Student: The target is a recombinase from Xanthomonadaceae.

Target sequence: MGGSMRRGRSTGKASVAQQARMDAITDIGCIVCAALGHGFMHCQVHHLLVGGKHGQKRRGHDYTVGLCPWHHVGEPMAGLSHSACADRYGPSYAREPRRFREEIGTDDYLLDLQNTLIEQHMEKTSWRPAA

Starting nanobody, numbered sequentially along its chain: QVQLVESGGGLVQAGDSLRVSCAGSGFFSLLQNMGWFRQAPGKEREFVASITRDGSTNYADSVRGRFTISRDNAESMMYLQMNSLKPEDTAVYYCAATLVPTTSPSLPEKYAYWGQGTQVTVSS

Structure prediction before any mutation:
Amino acid sequence: MGGSMRRGRSTGKASVAQQARMDAITDIGCIVCAALGHGFMHCQVHHLLVGGKHGQKRRGHDYTVGLCPWHHVGEPMAGLSHSACADRYGPSYAREPRRFREEIGTDDYLLDLQNTLIEQHMEKTSWRPAA
Amino acid sequence: QVQLVESGGGLVQAGDSLRVSCAGSGFFSLLQNMGWFRQAPGKEREFVASITRDGSTNYADSVRGRFTISRDNAESMMYLQMNSLKPEDTAVYYCAATLVPTTSPSLPEKYAYWGQGTQVTVSS
């Protein structure tokens, strides 16, 4: 893969911080469904390959966001047809990347949104750990 | 998920000015569009003004030149400065926001998050 370097990802072990991020992404679900007001939707972890553009600025940190099957790859969900999903959930990242960028957000925006939701999630779970 | 709280409403006389405020959550700067809507008794909710994340504004014709929308991402605040108020401006004013961009910012269905509203009353 051009522009991809062997760094920032463990083959055998995840750091405590990396595991906490992955757990939070899974608990939060699709950030686009959340942003559109559709509530929780199970997500797949999508790796933003911004390292070629942002790797030096971010020092090679892996950038991950949670996207549901529709928003990620355009796989229909909830028993809906492709057209019904497009009407209800908007464009998919993989199938309509220009529309996605225009109607939902850029990669940088998605990462900012994910990180903000993770911060909120961590605050909520820390506030009531026994409950 | 997004919490919006309006403040600054009150009773004023025609010709007066008033500023209403909308305080947002800690990810306020990620809100792609924000707006003010208003609803007078017996009327439908109507668009007043909107502002994008990068500062582009839009106004209903009835308020253009009198009202100014502004947004302070660092302080997590949006404002509506209302000058030359008229009795027909009397309404509950609502702050609205969305995390996605829209080309139709005057449509209430484009906004996922709403405040509880603040009453503005303009006496003649």

All structures and binding outcomes here are computed predictions, not assay results.

Does replacing binder Gly26 with Ser make the association less stable?

Tutor: No, it is predicted to become more stable. The starting design has no reliable placement on the target, whereas this candidate settles with Ser26, in CDR1, just grazing target Thr116. So light a contact explains little, though serine may help by restricting a loop that glycine leaves flexible. This candidate becomes the baseline.

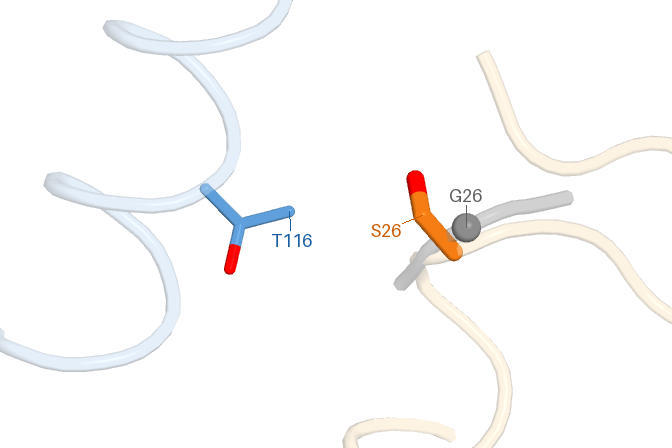
Gly26 to Ser is shown with target Thr116, with the old residue in gray, the new in orange and the target in blue. Throughout, dashed lines are the polar contacts of just the one model drawn; a bond that most other predictions lack is treated as absent in the text.

Student: What does Leu30 to His do to binding?

Tutor: It greatly weakens predicted binding. In CDR1, Leu30 lies against Tyr109, Asp112, Leu113 and Thr116 on a target helix, and its backbone hydrogen-bonds to that tyrosine. With histidine, no convincing complex forms. A flat, polar ring probably fits poorly where leucine offers a branched, nonpolar surface. Leu30 stays.

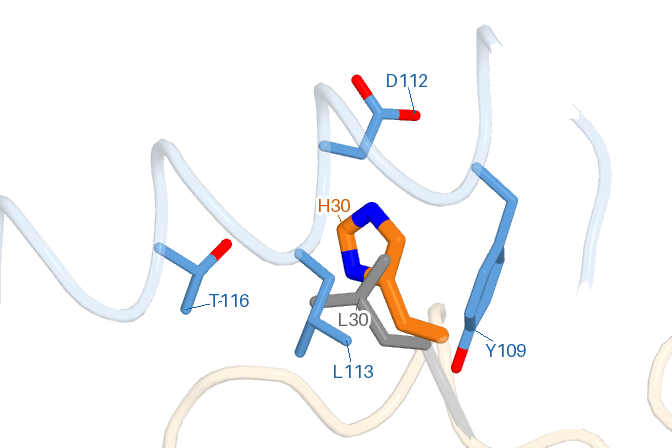
Leu30 to His is overlaid on the earlier design's pose, with target Tyr109, Asp112, Leu113 and Thr116.

Student: What is the expected outcome of Arg53 to Tyr relative to the baseline?

Tutor: Binding is likely impaired. Arg53, in CDR2, rests against target Tyr109, and with tyrosine there the binder's placement becomes uncertain. A rigid, neutral ring may be a poor substitute for arginine's flexible reach and positive charge, so the baseline is unchanged.

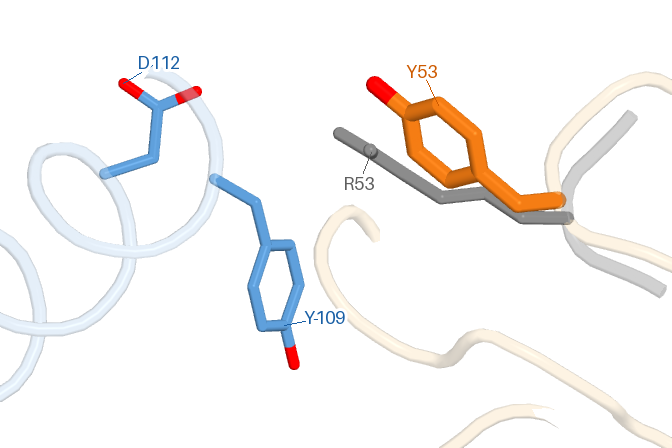
Arg53 to Tyr is shown with target Tyr109 and Asp112.

Student: If Ala112 to Val were the only difference from the baseline, would binding remain the same?

Tutor: No, it is predicted to increase. Binder Ala112, in CDR3, has no lasting contact, while valine brushes target Ala35, Leu36 and Gly37, where a helix gives way to a loop. Binder Phe27 also comes to rest on target Leu113. The larger nonpolar side chain plausibly reaches a hydrophobic patch that alanine misses. Val112 joins Ser26 in the baseline.

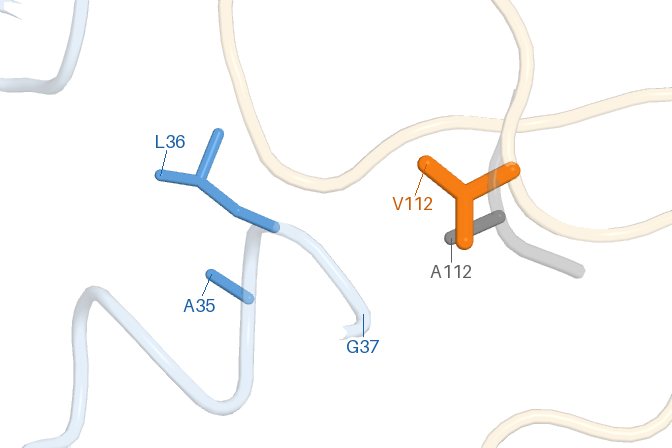
Ala112 to Val is shown with target Ala35, Leu36 and Gly37.

Student: I'm thinking about Gln32 to Val for the binder. Is it worth it?

Tutor: Probably not; binding is predicted to fall sharply. Gln32, in CDR1, leans on target Tyr109, and the valine candidate finds no dependable way to dock. Valine is shorter, branches close to the backbone and lacks an amide, so lost reach or lost polarity could be responsible. Gln32 is kept.

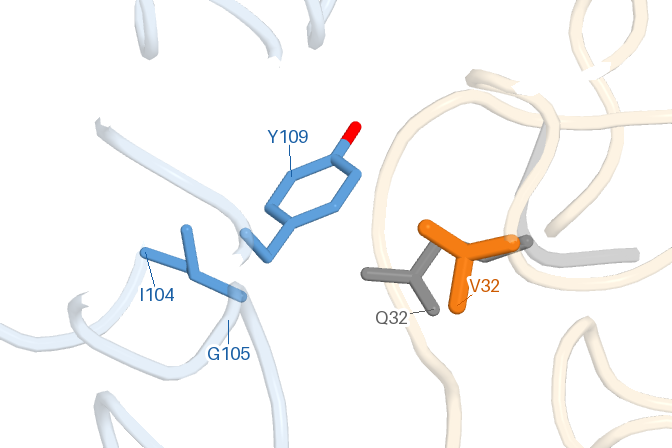
Gln32 to Val is shown with target Ile104, Gly105 and Tyr109.

Student: Does Gln32 to Phe make the association less stable?

Tutor: Yes, the modelled association becomes far less stable. Phenylalanine could in principle stack against target Tyr109, which glutamine touches, yet this candidate has no well-defined bound position either. With both a small and a large hydrophobic replacement doing poorly, the site seems to need glutamine's shape or polar tip. The baseline stands.

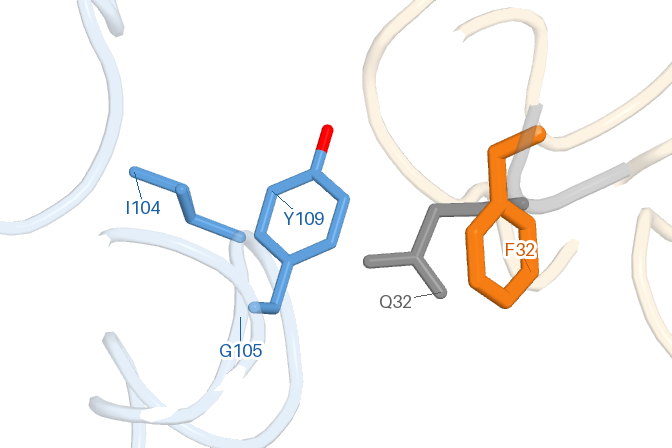
Gln32 to Phe is shown with target Ile104, Gly105 and Tyr109.

Student: What does Leu30 to Ile do to binding?

Tutor: It weakens computed binding. Isoleucine keeps the backbone hydrogen bond to target Tyr109 and still meets Leu113 and Thr116, but it no longer packs against Tyr109 or Asp112. Binder Phe27 also slips off target Leu113. Since leucine and isoleucine are similarly hydrophobic isomers, the position of the branch probably matters. Leucine remains.

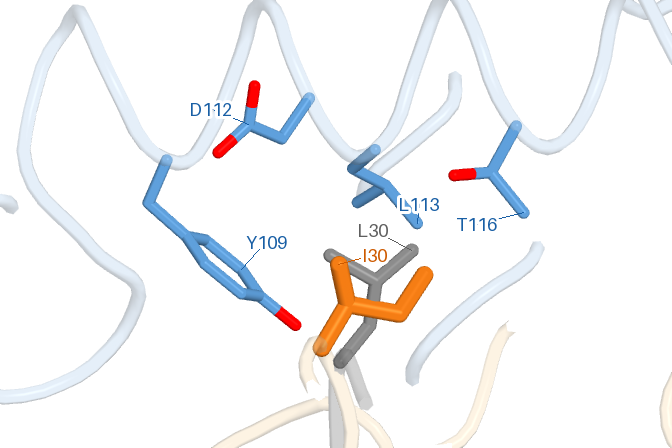
Leu30 to Ile is shown with target Tyr109, Asp112, Leu113 and Thr116.

Student: How is Pro101 to Lys expected to compare with the baseline?

Tutor: Binding is likely comparable. Pro101, in CDR3, sits against target Glu103 and Ile104 at the end of a helix. Lysine instead lies along Glu102 and Glu103, forming a backbone-to-backbone hydrogen bond with Glu103, but no salt bridge appears. Binder Leu99 gains contact with target Leu113, and binder Val100 with target Ala35, while binder Phe27 leaves Leu113. These gains and losses may cancel, and the replacement is not carried forward.

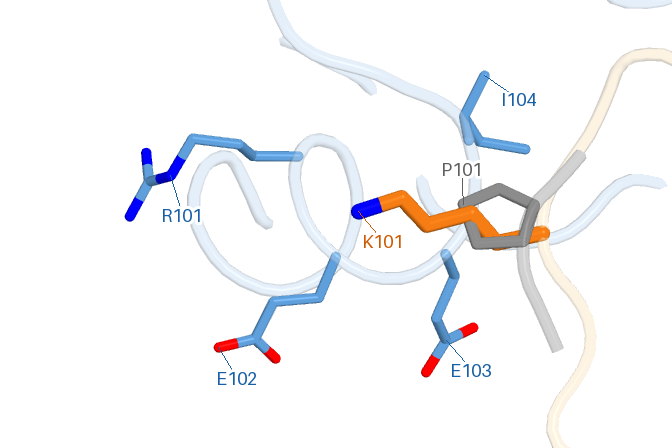
Pro101 to Lys is shown with target Arg101, Glu102, Glu103 and Ile104.

Student: If Pro101 to Ala were the only difference, would binding remain the same?

Tutor: No, a large increase is predicted. Alanine stays against target Glu103 and trades packing on Ile104 for a hydrogen bond between their backbones. Proline has no backbone NH to donate and constrains the loop, so removing it may allow this pairing. Lysine frees the backbone too, but pairs with Glu103, which suggests that the partner matters. Binder Phe27 again loses target Leu113, so that contact looks dispensable. The baseline now carries Ser26, Ala101 and Val112.

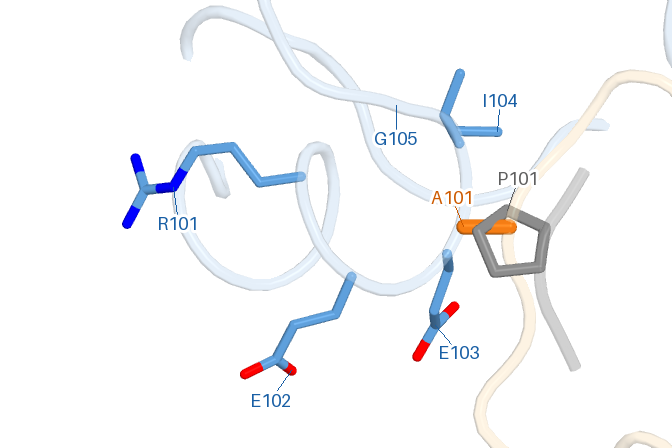
Pro101 to Ala is shown with target Arg101, Glu102, Glu103, Ile104 and Gly105.

Student: Would Tyr113 to Leu be worthwhile in the binder?

Tutor: Probably not; a steep drop in binding is predicted. Binder Tyr113, in CDR3, only skims target Ala34, yet with leucine the complex loses its clear arrangement. That faint contact does not explain so large an effect. The ring might support the shape of CDR3 itself, though that is conjecture. Tyrosine stays.

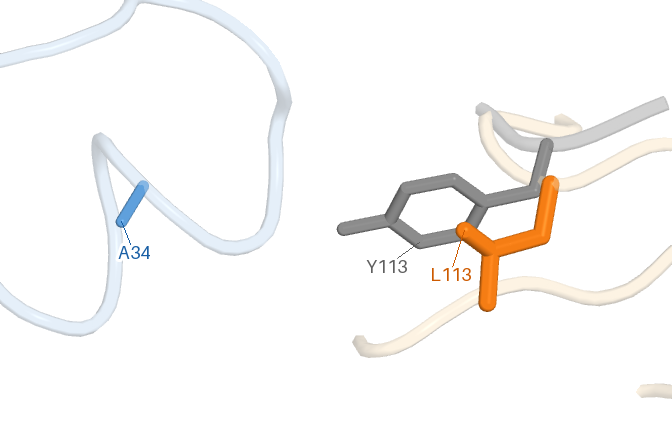
Tyr113 to Leu is shown with target Ala34.

Student: Does Ser26 to Thr make the association less stable?

Tutor: No, predicted stability is about the same. In the current baseline, Ser26 has no persistent contact with the target, and threonine makes none either. Its extra methyl group apparently has nothing to meet, and either residue would restrain the loop more than glycine. Ser26 is retained.

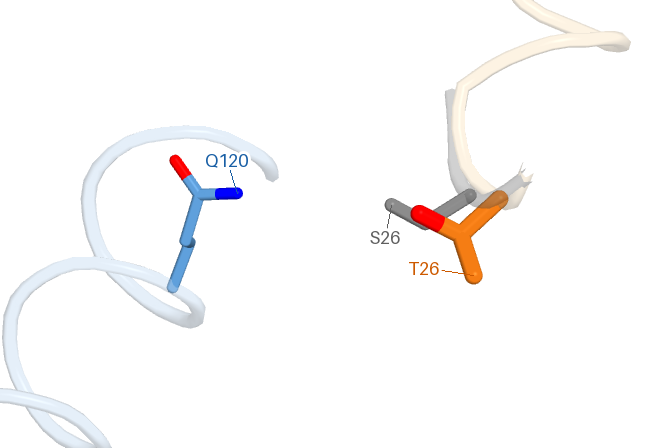
Ser26 to Thr is shown with target Gln120.

Student: What does Leu30 to Glu do to binding?

Tutor: It severely weakens modelled binding. The backbone hydrogen bond to target Tyr109 survives, but packing against Tyr109, Asp112 and Leu113 disappears, leaving Thr116. A carboxylate is costly to bury and may also be repelled by target Asp112. The backbone bond alone seems insufficient, and the baseline keeps leucine.

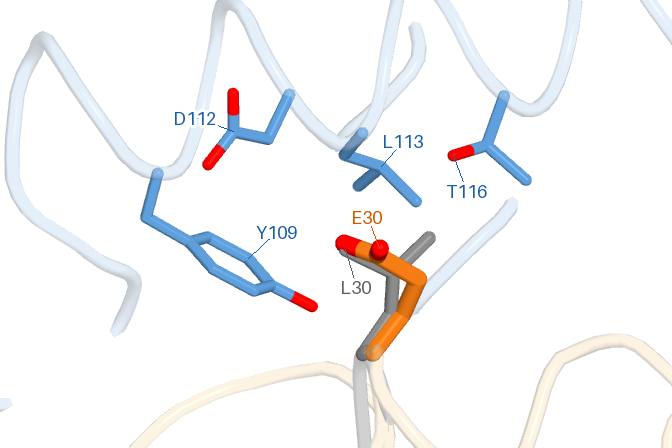
Leu30 to Glu is shown with target Tyr109, Asp112, Leu113 and Thr116.

Student: What outcome is expected for Gln32 to Tyr against the baseline?

Tutor: Binding is likely much impaired. In this baseline, Gln32 both touches target Tyr109 and hydrogen-bonds to the backbone of target Ile104. Tyrosine keeps the contact but loses the bond, and binder Leu30 stops packing against Tyr109. The ring may crowd its neighbors while placing its hydroxyl poorly. Like valine and phenylalanine, it lacks the slender, amide-tipped chain this site appears to favor, so Gln32 remains.

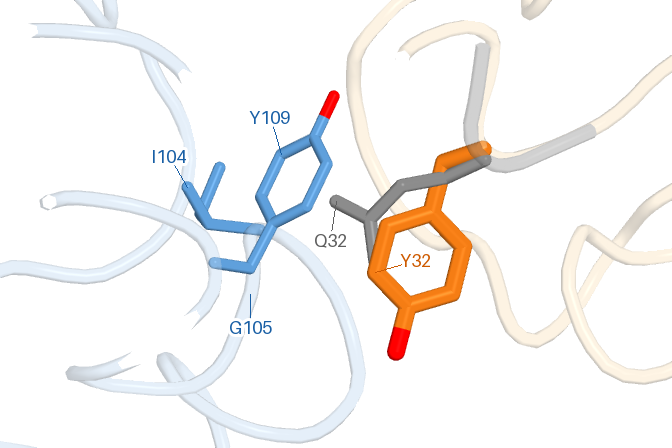
Gln32 to Tyr is shown with target Ile104, Gly105 and Tyr109.

Student: With Arg53 to Val as the only difference, would binding stay the same?

Tutor: No, it is expected to decrease. Arg53 now forms a salt bridge with target Asp112 as well as lying on Tyr109, whereas valine keeps no regular contact. Together with the tyrosine candidate at this position, that suggests length and positive charge are useful here. Arginine is kept.

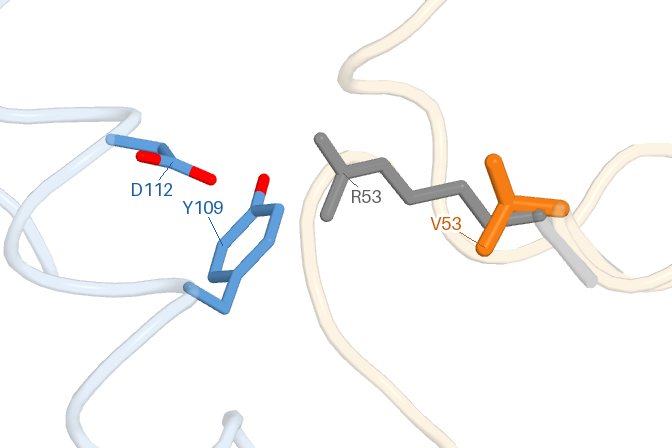
Arg53 to Val is shown with target Tyr109 and Asp112.

Student: What about Ala101 to Asn in the binder? Is it worth it?

Tutor: Not for binding; no real change is expected. Asparagine preserves the contact with target Glu103 and the backbone pairing with Ile104. It adds packing against Glu102 and Ile104, plus a hydrogen bond to the backbone of target Arg101. Those additions may only repay the cost of taking its amide out of water, with the shared backbone pairing mattering more. Ala101 stays.

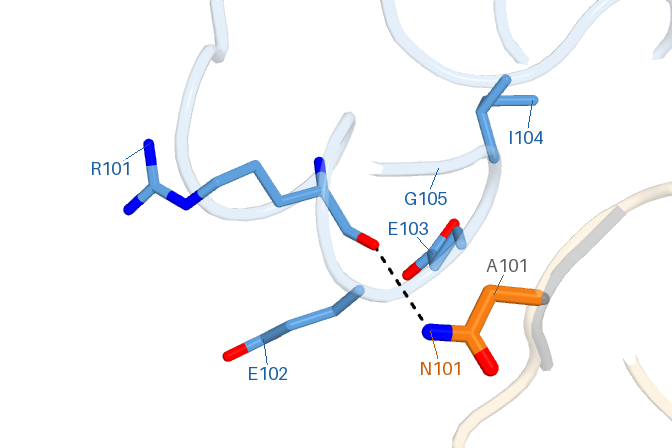
Ala101 to Asn is shown with target Arg101, Glu102, Glu103, Ile104 and Gly105.

Student: Which design comes out best overall?

Tutor: The one combining Gly26 to Ser, Ala112 to Val and Pro101 to Ala. It is predicted to bind far better than the starting design, and its interface is modelled with confidence.

Final sequence: QVQLVESGGGLVQAGDSLRVSCAGSSFFSLLQNMGWFRQAPGKEREFVASITRDGSTNYADSVRGRFTISRDNAESMMYLQMNSLKPEDTAVYYCAATLVATTSPSLPEKYVYWGQGTQVTVSS

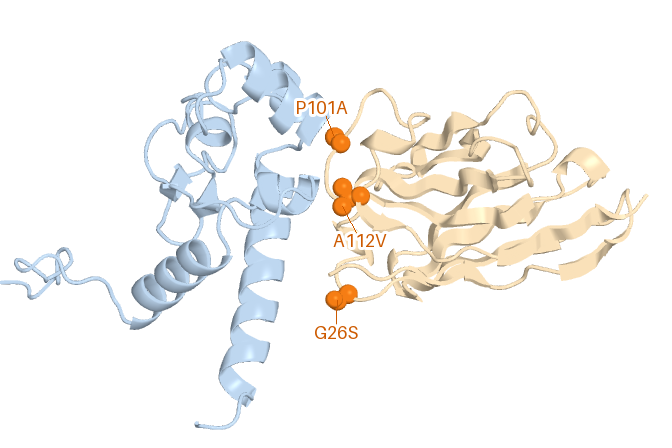
The final complex is shown with the target in pale blue, the binder in pale orange and the side chains that differ from the start as orange spheres.

Student: What does this target want from a binder?

Tutor: Along the target helix bearing Tyr109, the predictions favor closely fitted hydrophobic side chains: binder Leu30 against Tyr109, Asp112, Leu113 and Thr116, and binder Phe27 against Thr116, Leu117 and Gln120. They also favor long polar side chains around that tyrosine, with binder Gln32 bonding to the backbone of target Ile104 and binder Arg53 pairing with target Asp112.

In CDR3, binder Leu99, Val100 and Val112 cover the nonpolar patch around target Ala35 and Leu36. Val100 also meets target Ile104, and the Leu99 backbone bonds to target Tyr109. Phe27, Leu99 and Val100 are never replaced, so their roles rest on contacts alone. Binder position 101 does best with alanine or asparagine, which pair with the backbone of target Ile104, and position 26 with serine or threonine.

In the binder, the predictions favor avoiding glycine at 26, proline or lysine at 101, polar or differently branched replacements at 30, valine or aromatic rings at 32, and tyrosine or valine at 53. They also favor keeping Tyr113, however lightly it touches the target.